Target, large ribosomal subunit protein uL23 from the Parcubacteria group: MTATGVADRGRILQNPRVTEKVTFLAEKDNVYTFNVTADATKQTVSELITRLYKVHPTKVHILPVPSKRVFVRGKRGVKRGGRKAYVFLKKGEKIELV

Starting binder, a 66-residue minibinder: PSRLEIIDRRFRARMDQFVIEVSKIEDFLEANGASPAAVERVSRRAEELGDENYVLVNAWMEEQQQ

Structure prediction before any mutation:
Amino acid sequence: MTATGVADRGRILQNPRVTEKVTFLAEKDNVYTFNVTADATKQTVSELITRLYKVHPTKVHILPVPSKRVFVRGKRGVKRGGRKAYVFLKKGEKIELV
Amino acid sequence: PSRLEIIDRRFRARMDQFVIEVSKIEDFLEANGASPAAVERVSRRAEELGDENYVLVNAWMEEQQQ
């Protein structure tokens, strides 16, 4: 049994904090949120959640977490500090919150 | 917690509900035979709106601290 995604070098993303904070939004919609890194994608999040929690996401949406205003590469704007993934699960599946 | 922290928390909760409602629209489209490309257009547009709303509300809240 390999270590969970924390030590898994098989993924280029090396997504160590996607599961740092899990929040259950609504029982009737069976949606969980995760903080993810800026380069996470819907597919990589779905695959990671499936592997870590043995569940079957039906879809994933990713929105930026409100972040502080910054300037990056000479461009004005809001630099997103991170991203929030909304993971929708099949009915009956749950992620046990620790 | 400060009044701005309370407003921020409520805004984030409303954004969470927004994402859930978008998901329901996507499910509706899929159930009625929409192609994956058509669903993706809705999804992408909703994510763009969510991002824009986060930026605008966050900027407004920062102005209230000054």
């Amino acid at each position: 049994m390999t270590a969970t995604g924390v030590a898994d070098r098989g993924r280029i993303l090396q997504n160590p904090r996607v599961t740092e904070k899990v929040t259950f939004l609504a029982e009737k919609d069976n949606v969980y949120t995760f903080n993810v890194t800026a380069d996470a994608t819907k597919q990589t999040v779905s695959e990671l959640i499936t592997r870590l929690y043995k569940v079957h996401p039906t879809k994933v949406h990713i929105l930026p977490v409100p972040s502080k205003r910054v300037f990056v590469r000479g461009k004005r704007g809001v630099k997103r500090g991170g991203r929030k993934a909304y993971v929708f699960l099949k009915k009956g599946e749950k992620i046990e919150l620790v | 917690p400060s009044r701005l922290e309370i407003i921020d928390r409520r805004f984030r909760a409303r954004m969470d509900q927004f994402v859930i409602e978008v998901s329901k629209i996507e499910d509706f489209l899929e159930a009625n035979g929409a192609s994956p490309a058509a669903v993706e257009r809705v999804s992408r547009r909703a994510e763009e709106l969510g991002d824009e709303n986060y930026v605008l509300v966050n900027a407004w809240m920062e102005e209230q601290q000054q």

The site lies mostly on the target's strands, where Leu63, Pro64, Tyr86 and Phe88 offer nonpolar surface among Lys59, His61 and Lys84. The binder lays two helices across it, the second reaching the target's Pro66–Ser67 loop. All structures and binding outcomes here are computed, and none has been checked by experiment. Every edit is to the binder, and the starting sequence is the current lead until a design improves on it.

## Design 1

Binder Glu47 touches target Lys42, His61 and Leu63, Glu62 rests on target Arg69, and Ala59 has no steady partner. Does changing glutamate 47 to tyrosine, alanine 59 to glutamate and glutamate 62 to threonine push predicted affinity up or down?

Result: Down. Tyr47 still hydrogen-bonds to target His61 but gives up the Lys42 salt bridge and Leu63 packing. Thr62 stays on target Arg69, and Glu59 finds no partner. The losses at 47 may matter, though no edit is isolated.

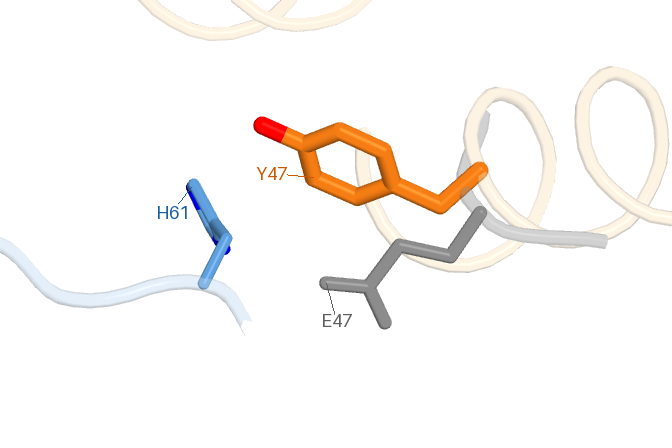
Glutamate 47 to tyrosine near target His61, with the old binder laid onto the new pose, the old side chain gray, the new orange and the target blue. Only one of the repeated predictions is pictured each time, with dashes for its possible hydrogen bonds; the text follows the consensus of the predictions, so the two can differ.

## Design 2

Binder Asp16 forms a salt bridge with target Lys84, hydrogen-bonds to Tyr86 and touches Leu25, while Glu62 meets target Arg69. Would changing aspartate 16 to threonine and glutamate 62 to tryptophan give better or worse modelled binding than the current lead?

Result: Far worse. The binder cannot be placed reliably. Threonine cannot replace aspartate's charge, a plausible cause, but the tryptophan may contribute.

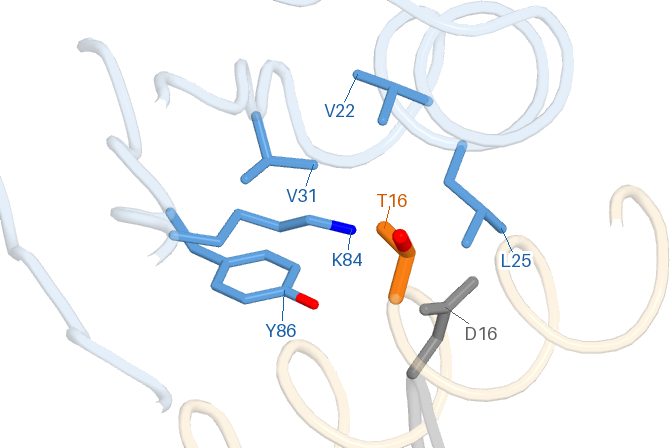
Aspartate 16 to threonine, with target Leu25, Lys84 and Tyr86.

## Design 3

Binder Asp16 pairs with target Lys84, Glu26 with target Lys59 and His61, and Glu62 touches target Arg69. Is predicted binding lower or higher after changing aspartate 16 to glutamate, glutamate 26 to glutamine and glutamate 62 to aspartate?

Result: Much lower. No dependable bound arrangement emerges. Each edit looks conservative, but together they alter the reach of two acids and neutralize another, which may spoil the fit to the target's lysines.

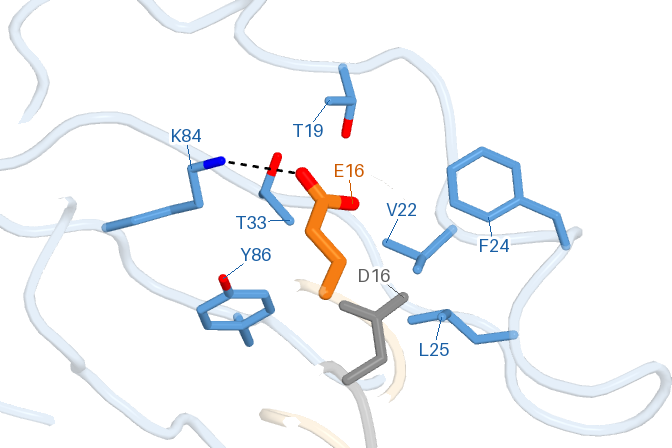
Aspartate 16 to glutamate, with target Leu25, Lys84 and Tyr86.

## Design 4

Binder Ser23 hydrogen-bonds to target Lys59 and touches Phe88, while binder Ala59 makes no lasting contact. Do you expect serine 23 to methionine and alanine 59 to glutamate to push computed affinity up or down?

Result: Down. Met23 lies against target Lys59 and Phe88, but the hydrogen bonds disappear, including the backbone one. Binder Ile20 gains packing and Glu30 pairs with target Lys59, apparently too little compensation. The longer side chain may shift the helix.

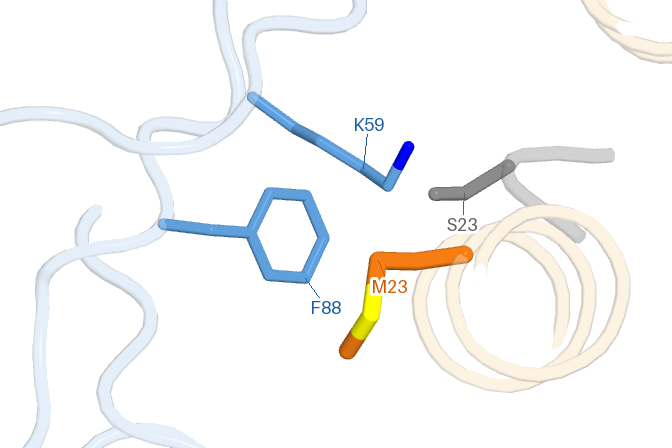
Serine 23 to methionine, with target Lys59 and Phe88.

## Design 5

Binder Glu26 engages target Lys59 and His61, and Asn58 hydrogen-bonds to the backbone of target Ser67. Is a variant with glutamate 26 to arginine and asparagine 58 to tyrosine predicted to bind better or worse than the current lead?

Result: Far worse. There is no trustworthy pose to inspect. Arginine would put positive charge beside target Lys59, so repulsion is a reasonable guess, although the tyrosine's share is unknown.

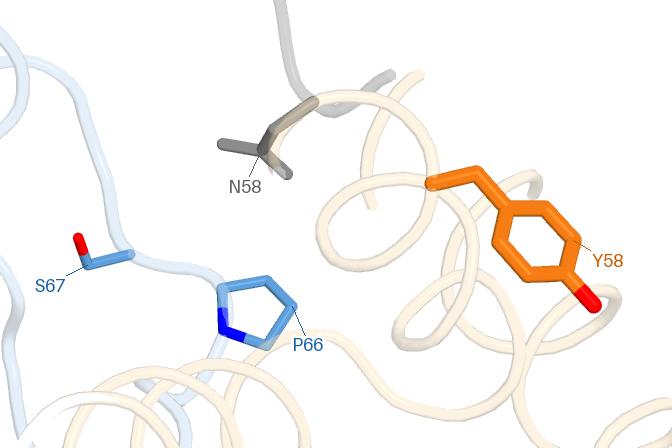
Asparagine 58 to tyrosine near target Pro66 and Ser67, with the variant laid onto the earlier design's pose.

## Design 6

Binder Ser23 meets target Lys59 and Phe88, Glu47 meets target Lys42, His61 and Leu63, and Val55 has no regular partner. Is modelled binding lower or higher after changing serine 23 to alanine, glutamate 47 to methionine and valine 55 to glutamate?

Result: Higher, and all three edits enter the current lead. Ala23 keeps the backbone hydrogen bond to target Lys59, Met47 lies across target His61 and Leu63, and Glu55 reaches target Pro66. Binder Met15 and Asn58 also gain packing. Added nonpolar contact may outweigh the lost polar bonds, but the credit belongs to the set.

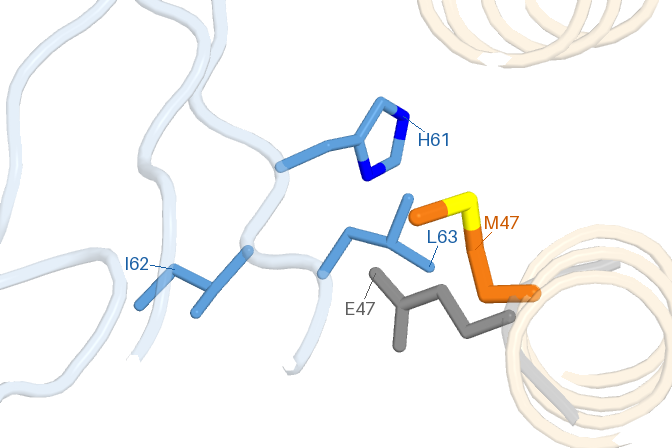
Glutamate 47 to methionine near target His61, Ile62 and Leu63, with the old binder laid onto the new pose.

## Design 7

Neither Glu21 in the binder's first helix nor Leu56 in its second touches the target consistently. Would glutamate 21 to arginine and leucine 56 to alanine move predicted affinity up or down?

Result: Up, and both edits are carried forward. Neither new residue has a steady target partner, so the contacts do not explain the gain.

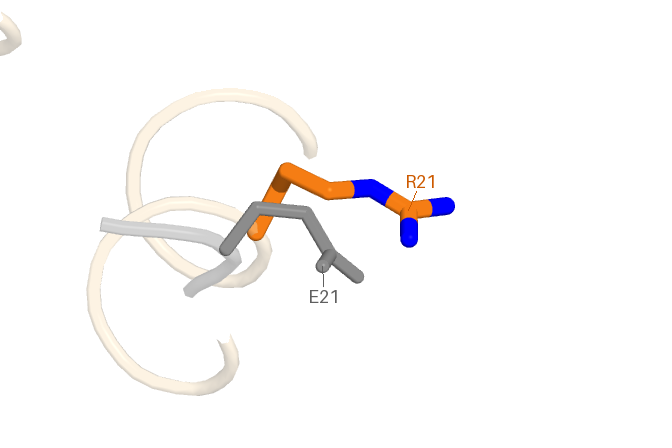
Glutamate 21 to arginine, with no target residue close enough to draw.

## Design 8

Binder Arg12 sits near the like charges of target Lys68 and Lys79, and Ala23 nestles against target Lys59 and Phe88. Would arginine 12 to asparagine and alanine 23 to glutamine make computed binding better or worse?

Result: Far worse than the current lead. Asn12 only grazes target Lys68. Gln23 gains a hydrogen bond to target His61 but loses the backbone bond to Lys59, and binder Asp27 loses its salt bridge to that lysine. As with methionine, a long side chain at 23 seems to disturb a close fit.

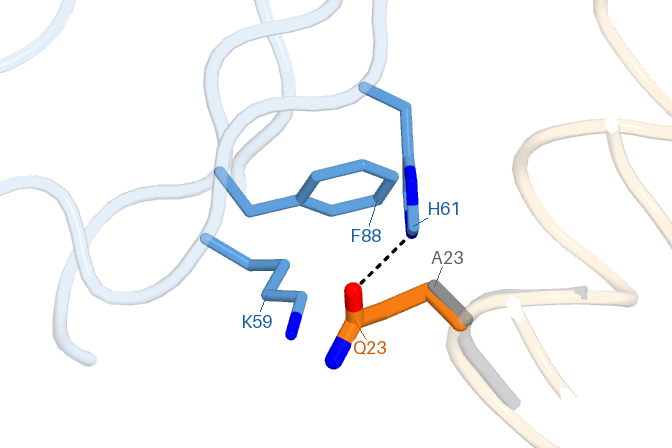
Alanine 23 to glutamine, with target Lys59, His61 and Phe88.

## Design 9

Binder Ala23 contacts target Lys59 and Phe88, while Ser43 brushes target His61. Is predicted binding lower or higher after changing alanine 23 to serine and serine 43 to aspartate?

Result: Lower. Ser23 adds a hydrogen bond to target Lys59, and Asp43 bonds to target Lys42 and His61. However, binder Glu26 loses its own bond to His61, and Met15 and Glu62 lose some packing. The new polar contacts may come at the expense of existing ones.

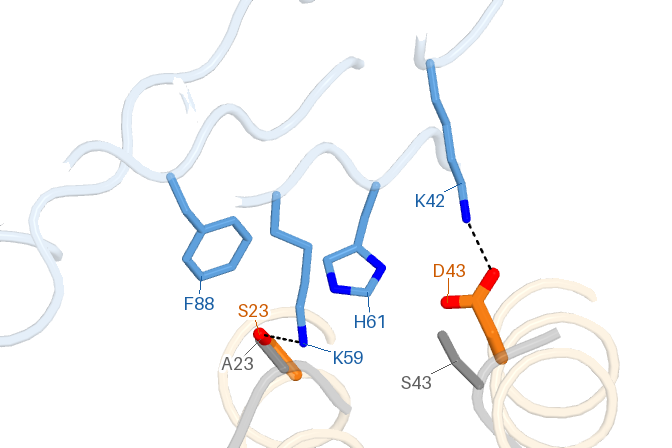
Alanine 23 to serine and serine 43 to aspartate, with target Lys42, Lys59, His61 and Phe88.

## Design 10

Binder Glu26 bonds to target Lys59 and His61, and Glu55 now only skims target Pro66. In your view, do glutamate 26 to tryptophan and glutamate 55 to tyrosine push modelled affinity up or down?

Result: Down. Trp26 leans on the same target residues without the salt bridge or hydrogen bond, and Tyr55 covers target Pro64 and Pro66. Binder Ala23 loses its backbone bond. Every replacement of Glu26 so far accompanies a setback, suggesting that its charge matters.

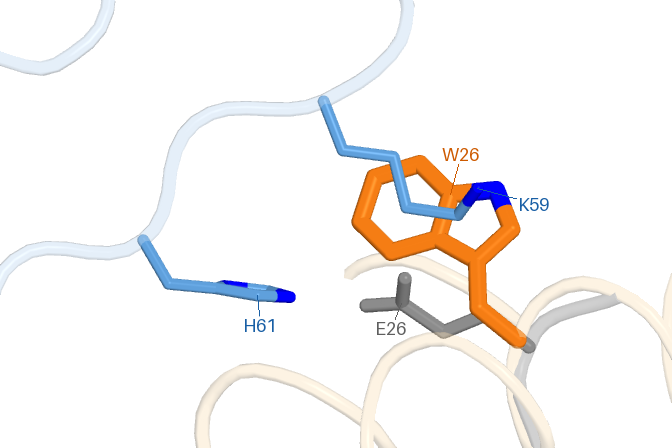
Glutamate 26 to tryptophan, with target Lys59 and His61.

## Design 11

Binder Arg12 lies near target Lys68 and Lys79, and Asp51 rests on target Pro64. Is a variant with arginine 12 to glutamine and aspartate 51 to alanine expected to bind better or worse than the current lead?

Result: Better, and both edits are kept. Gln12 lightly touches target Lys79, and Ala51 stays on target Pro64. Glutamine probably relieves repulsion, while alanine spares an acid from shedding water against a nonpolar ring. Design 8 also removes the arginine, but its edit at 23 may mask any benefit.

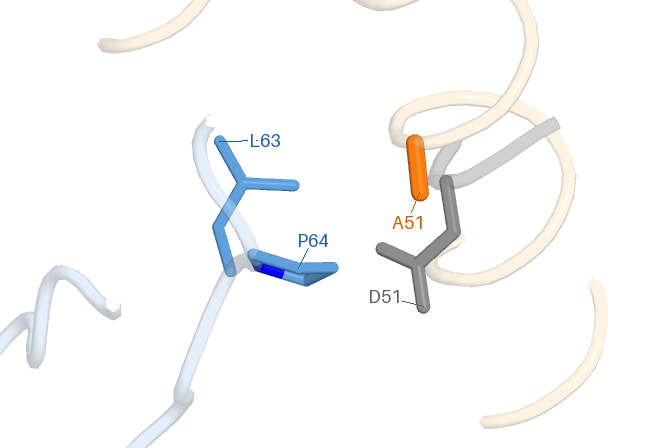
Aspartate 51 to alanine, with target Leu63 and Pro64.

## Design 12

Binder Gln12 and Ser43 make only glancing contact with target Lys79 and His61, respectively. Is computed binding lower or higher after changing glutamine 12 to tryptophan and serine 43 to threonine?

Result: Much lower. Trp12 presses on target Leu63, Val65 and Lys84, while Thr43 has no stable partner. Binder Tyr54 loses its hold on that same leucine and valine, so the tryptophan may be displacing a useful neighbour.

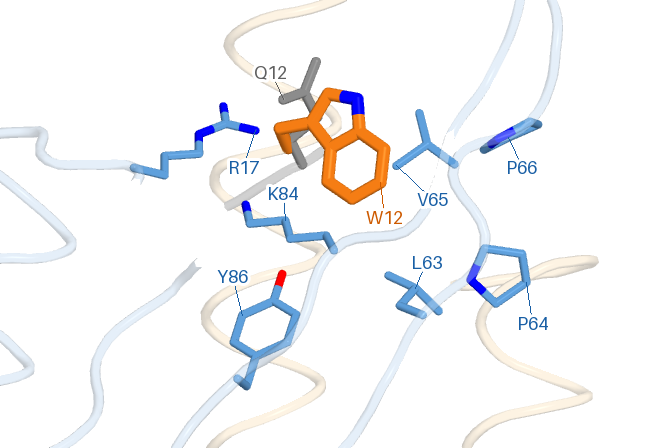
Glutamine 12 to tryptophan, with target Leu63, Val65 and Lys84.

## Design 13

Binder Asp8 pairs with target Lys68 and Lys79, Val19 sits on target His61 and Tyr86, and Gln65 bonds to the target backbone at Arg69 and Phe71. Do aspartate 8 to tryptophan, valine 19 to tryptophan and glutamine 65 to tryptophan send predicted affinity up or down?

Result: Sharply down. Trp8 loses the salt bridges, Trp19 meets target Leu63 and Tyr86, and Trp65 merely rests on target Phe71. Binder Met15, Ala23 and Met47 also lose contacts. Both crowding and missing polar bonds could contribute.

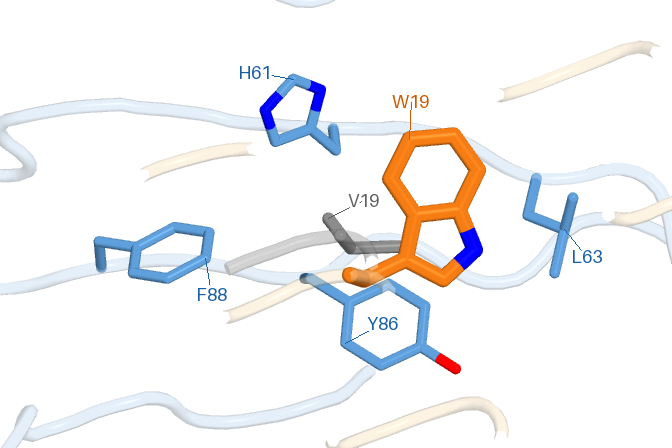
Valine 19 to tryptophan, with target His61, Leu63, Tyr86 and Phe88.

## Design 14

Along the binder's second helix, Ala51 touches target Pro64, Tyr54 covers target Leu63, Val65 and Pro66, and Asn58 bonds to the backbone of target Pro66. Would alanine 51 to leucine, tyrosine 54 to glutamine and asparagine 58 to tryptophan give better or worse modelled binding?

Result: Worse than the current lead. Leu51 stays on target Pro64. Gln54 bonds to that proline's backbone but loses target Val65, and Trp58 keeps the packing without the hydrogen bond. Tyrosine's broad ring and asparagine's compact amide may suit this stretch better.

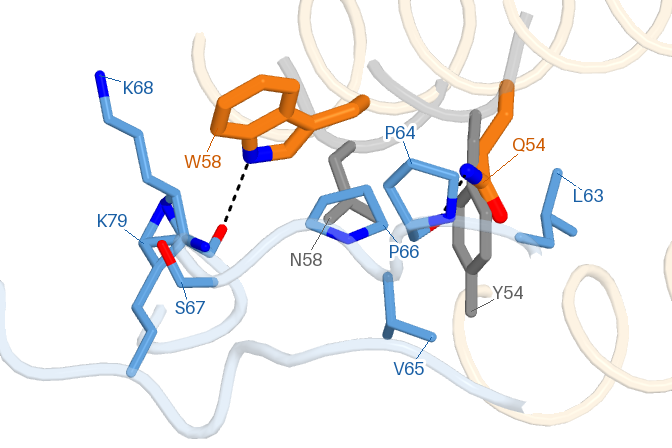
Tyrosine 54 to glutamine and asparagine 58 to tryptophan, with target Leu63 through Lys68.

## Design 15

Binder Met47 covers target His61 and Leu63, Ala51 meets target Pro64, and Asn58 holds target Pro66 and Lys68. Is predicted binding lower or higher after changing methionine 47 to glutamine, alanine 51 to lysine and asparagine 58 to aspartate?

Result: Much lower. All three new residues make only faint contact, and binder Glu62 loses part of its grip. Polar replacements probably suit the nonpolar patch poorly, and aspartate lacks asparagine's side-chain hydrogen-bond donor.

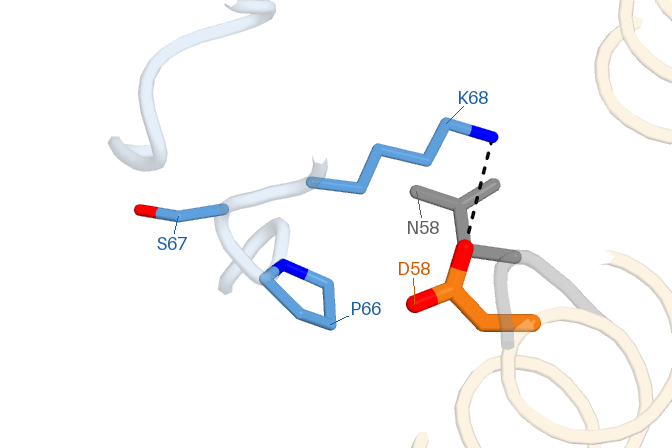
Asparagine 58 to aspartate, with target Pro66, Ser67 and Lys68.

## Design 16

Binder Ile20 touches target Leu25 and Asp29, while Glu62 meets target Lys68 and holds Arg69 by a salt bridge and a backbone hydrogen bond. Do isoleucine 20 to phenylalanine and glutamate 62 to tryptophan push computed affinity up or down?

Result: Down. Phe20 switches to target Val22, Phe24, Val31 and Phe88, and Trp62 retains only packing against target Arg69. Binder Asp8 also loses its bridge to target Lys79. The aromatic contacts apparently fail to repay the lost polar ones.

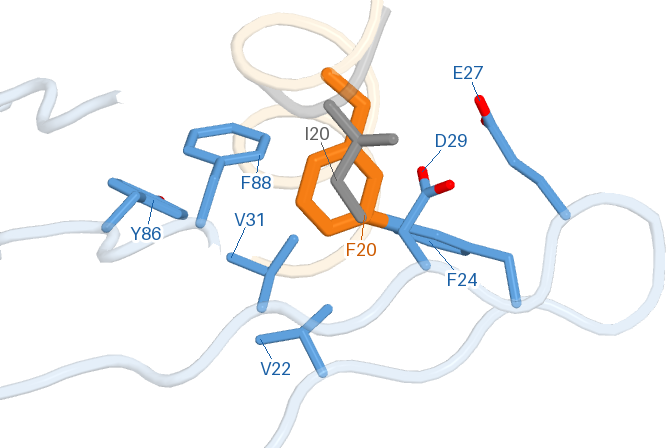
Isoleucine 20 to phenylalanine, with target Val22, Phe24, Val31 and Phe88.

## What this target wants

The overall best is design 11: PSRLEIIDRRFQARMDQFVIRVAKIEDFLEANGASPAAVERVSRRAMELGAENYEAVNAWMEEQQQ

It is predicted to bind far better than the start. It carries arginine 12 to glutamine, glutamate 21 to arginine, serine 23 to alanine, glutamate 47 to methionine, aspartate 51 to alanine, valine 55 to glutamate and leucine 56 to alanine.

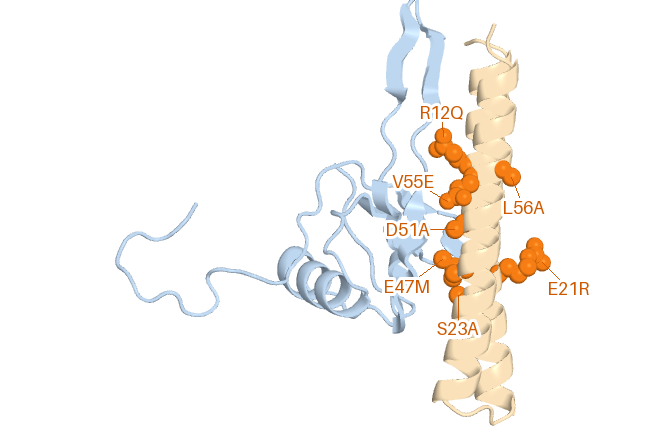
The whole final complex, with the target pale blue, the binder pale orange and side chains that differ from the start as orange spheres.

Because the edits come in groups, preferences at single positions are inferences. The predictions favor binder acids facing the target's positive charges: Asp8 for Lys68 and Lys79, Asp16 for Lys84, Glu26 and Asp27 for Lys59, and Glu62 for Arg69. They also favor a small residue at binder position 23, close against target Lys59 and Phe88, and a modest, neutral one at 12.

Over the target's stretch from His61 to Pro66, they favor nonpolar packing from binder Met15, Val19, Met47, Ala51 and Tyr54, with the amides of binder Asn58 and Gln65 bonding to the target backbone. They disfavor positive charge near the target's lysines, long side chains at 23, polar replacements at 47 and 51, and large aromatics that displace existing packing or sacrifice salt bridges and hydrogen bonds.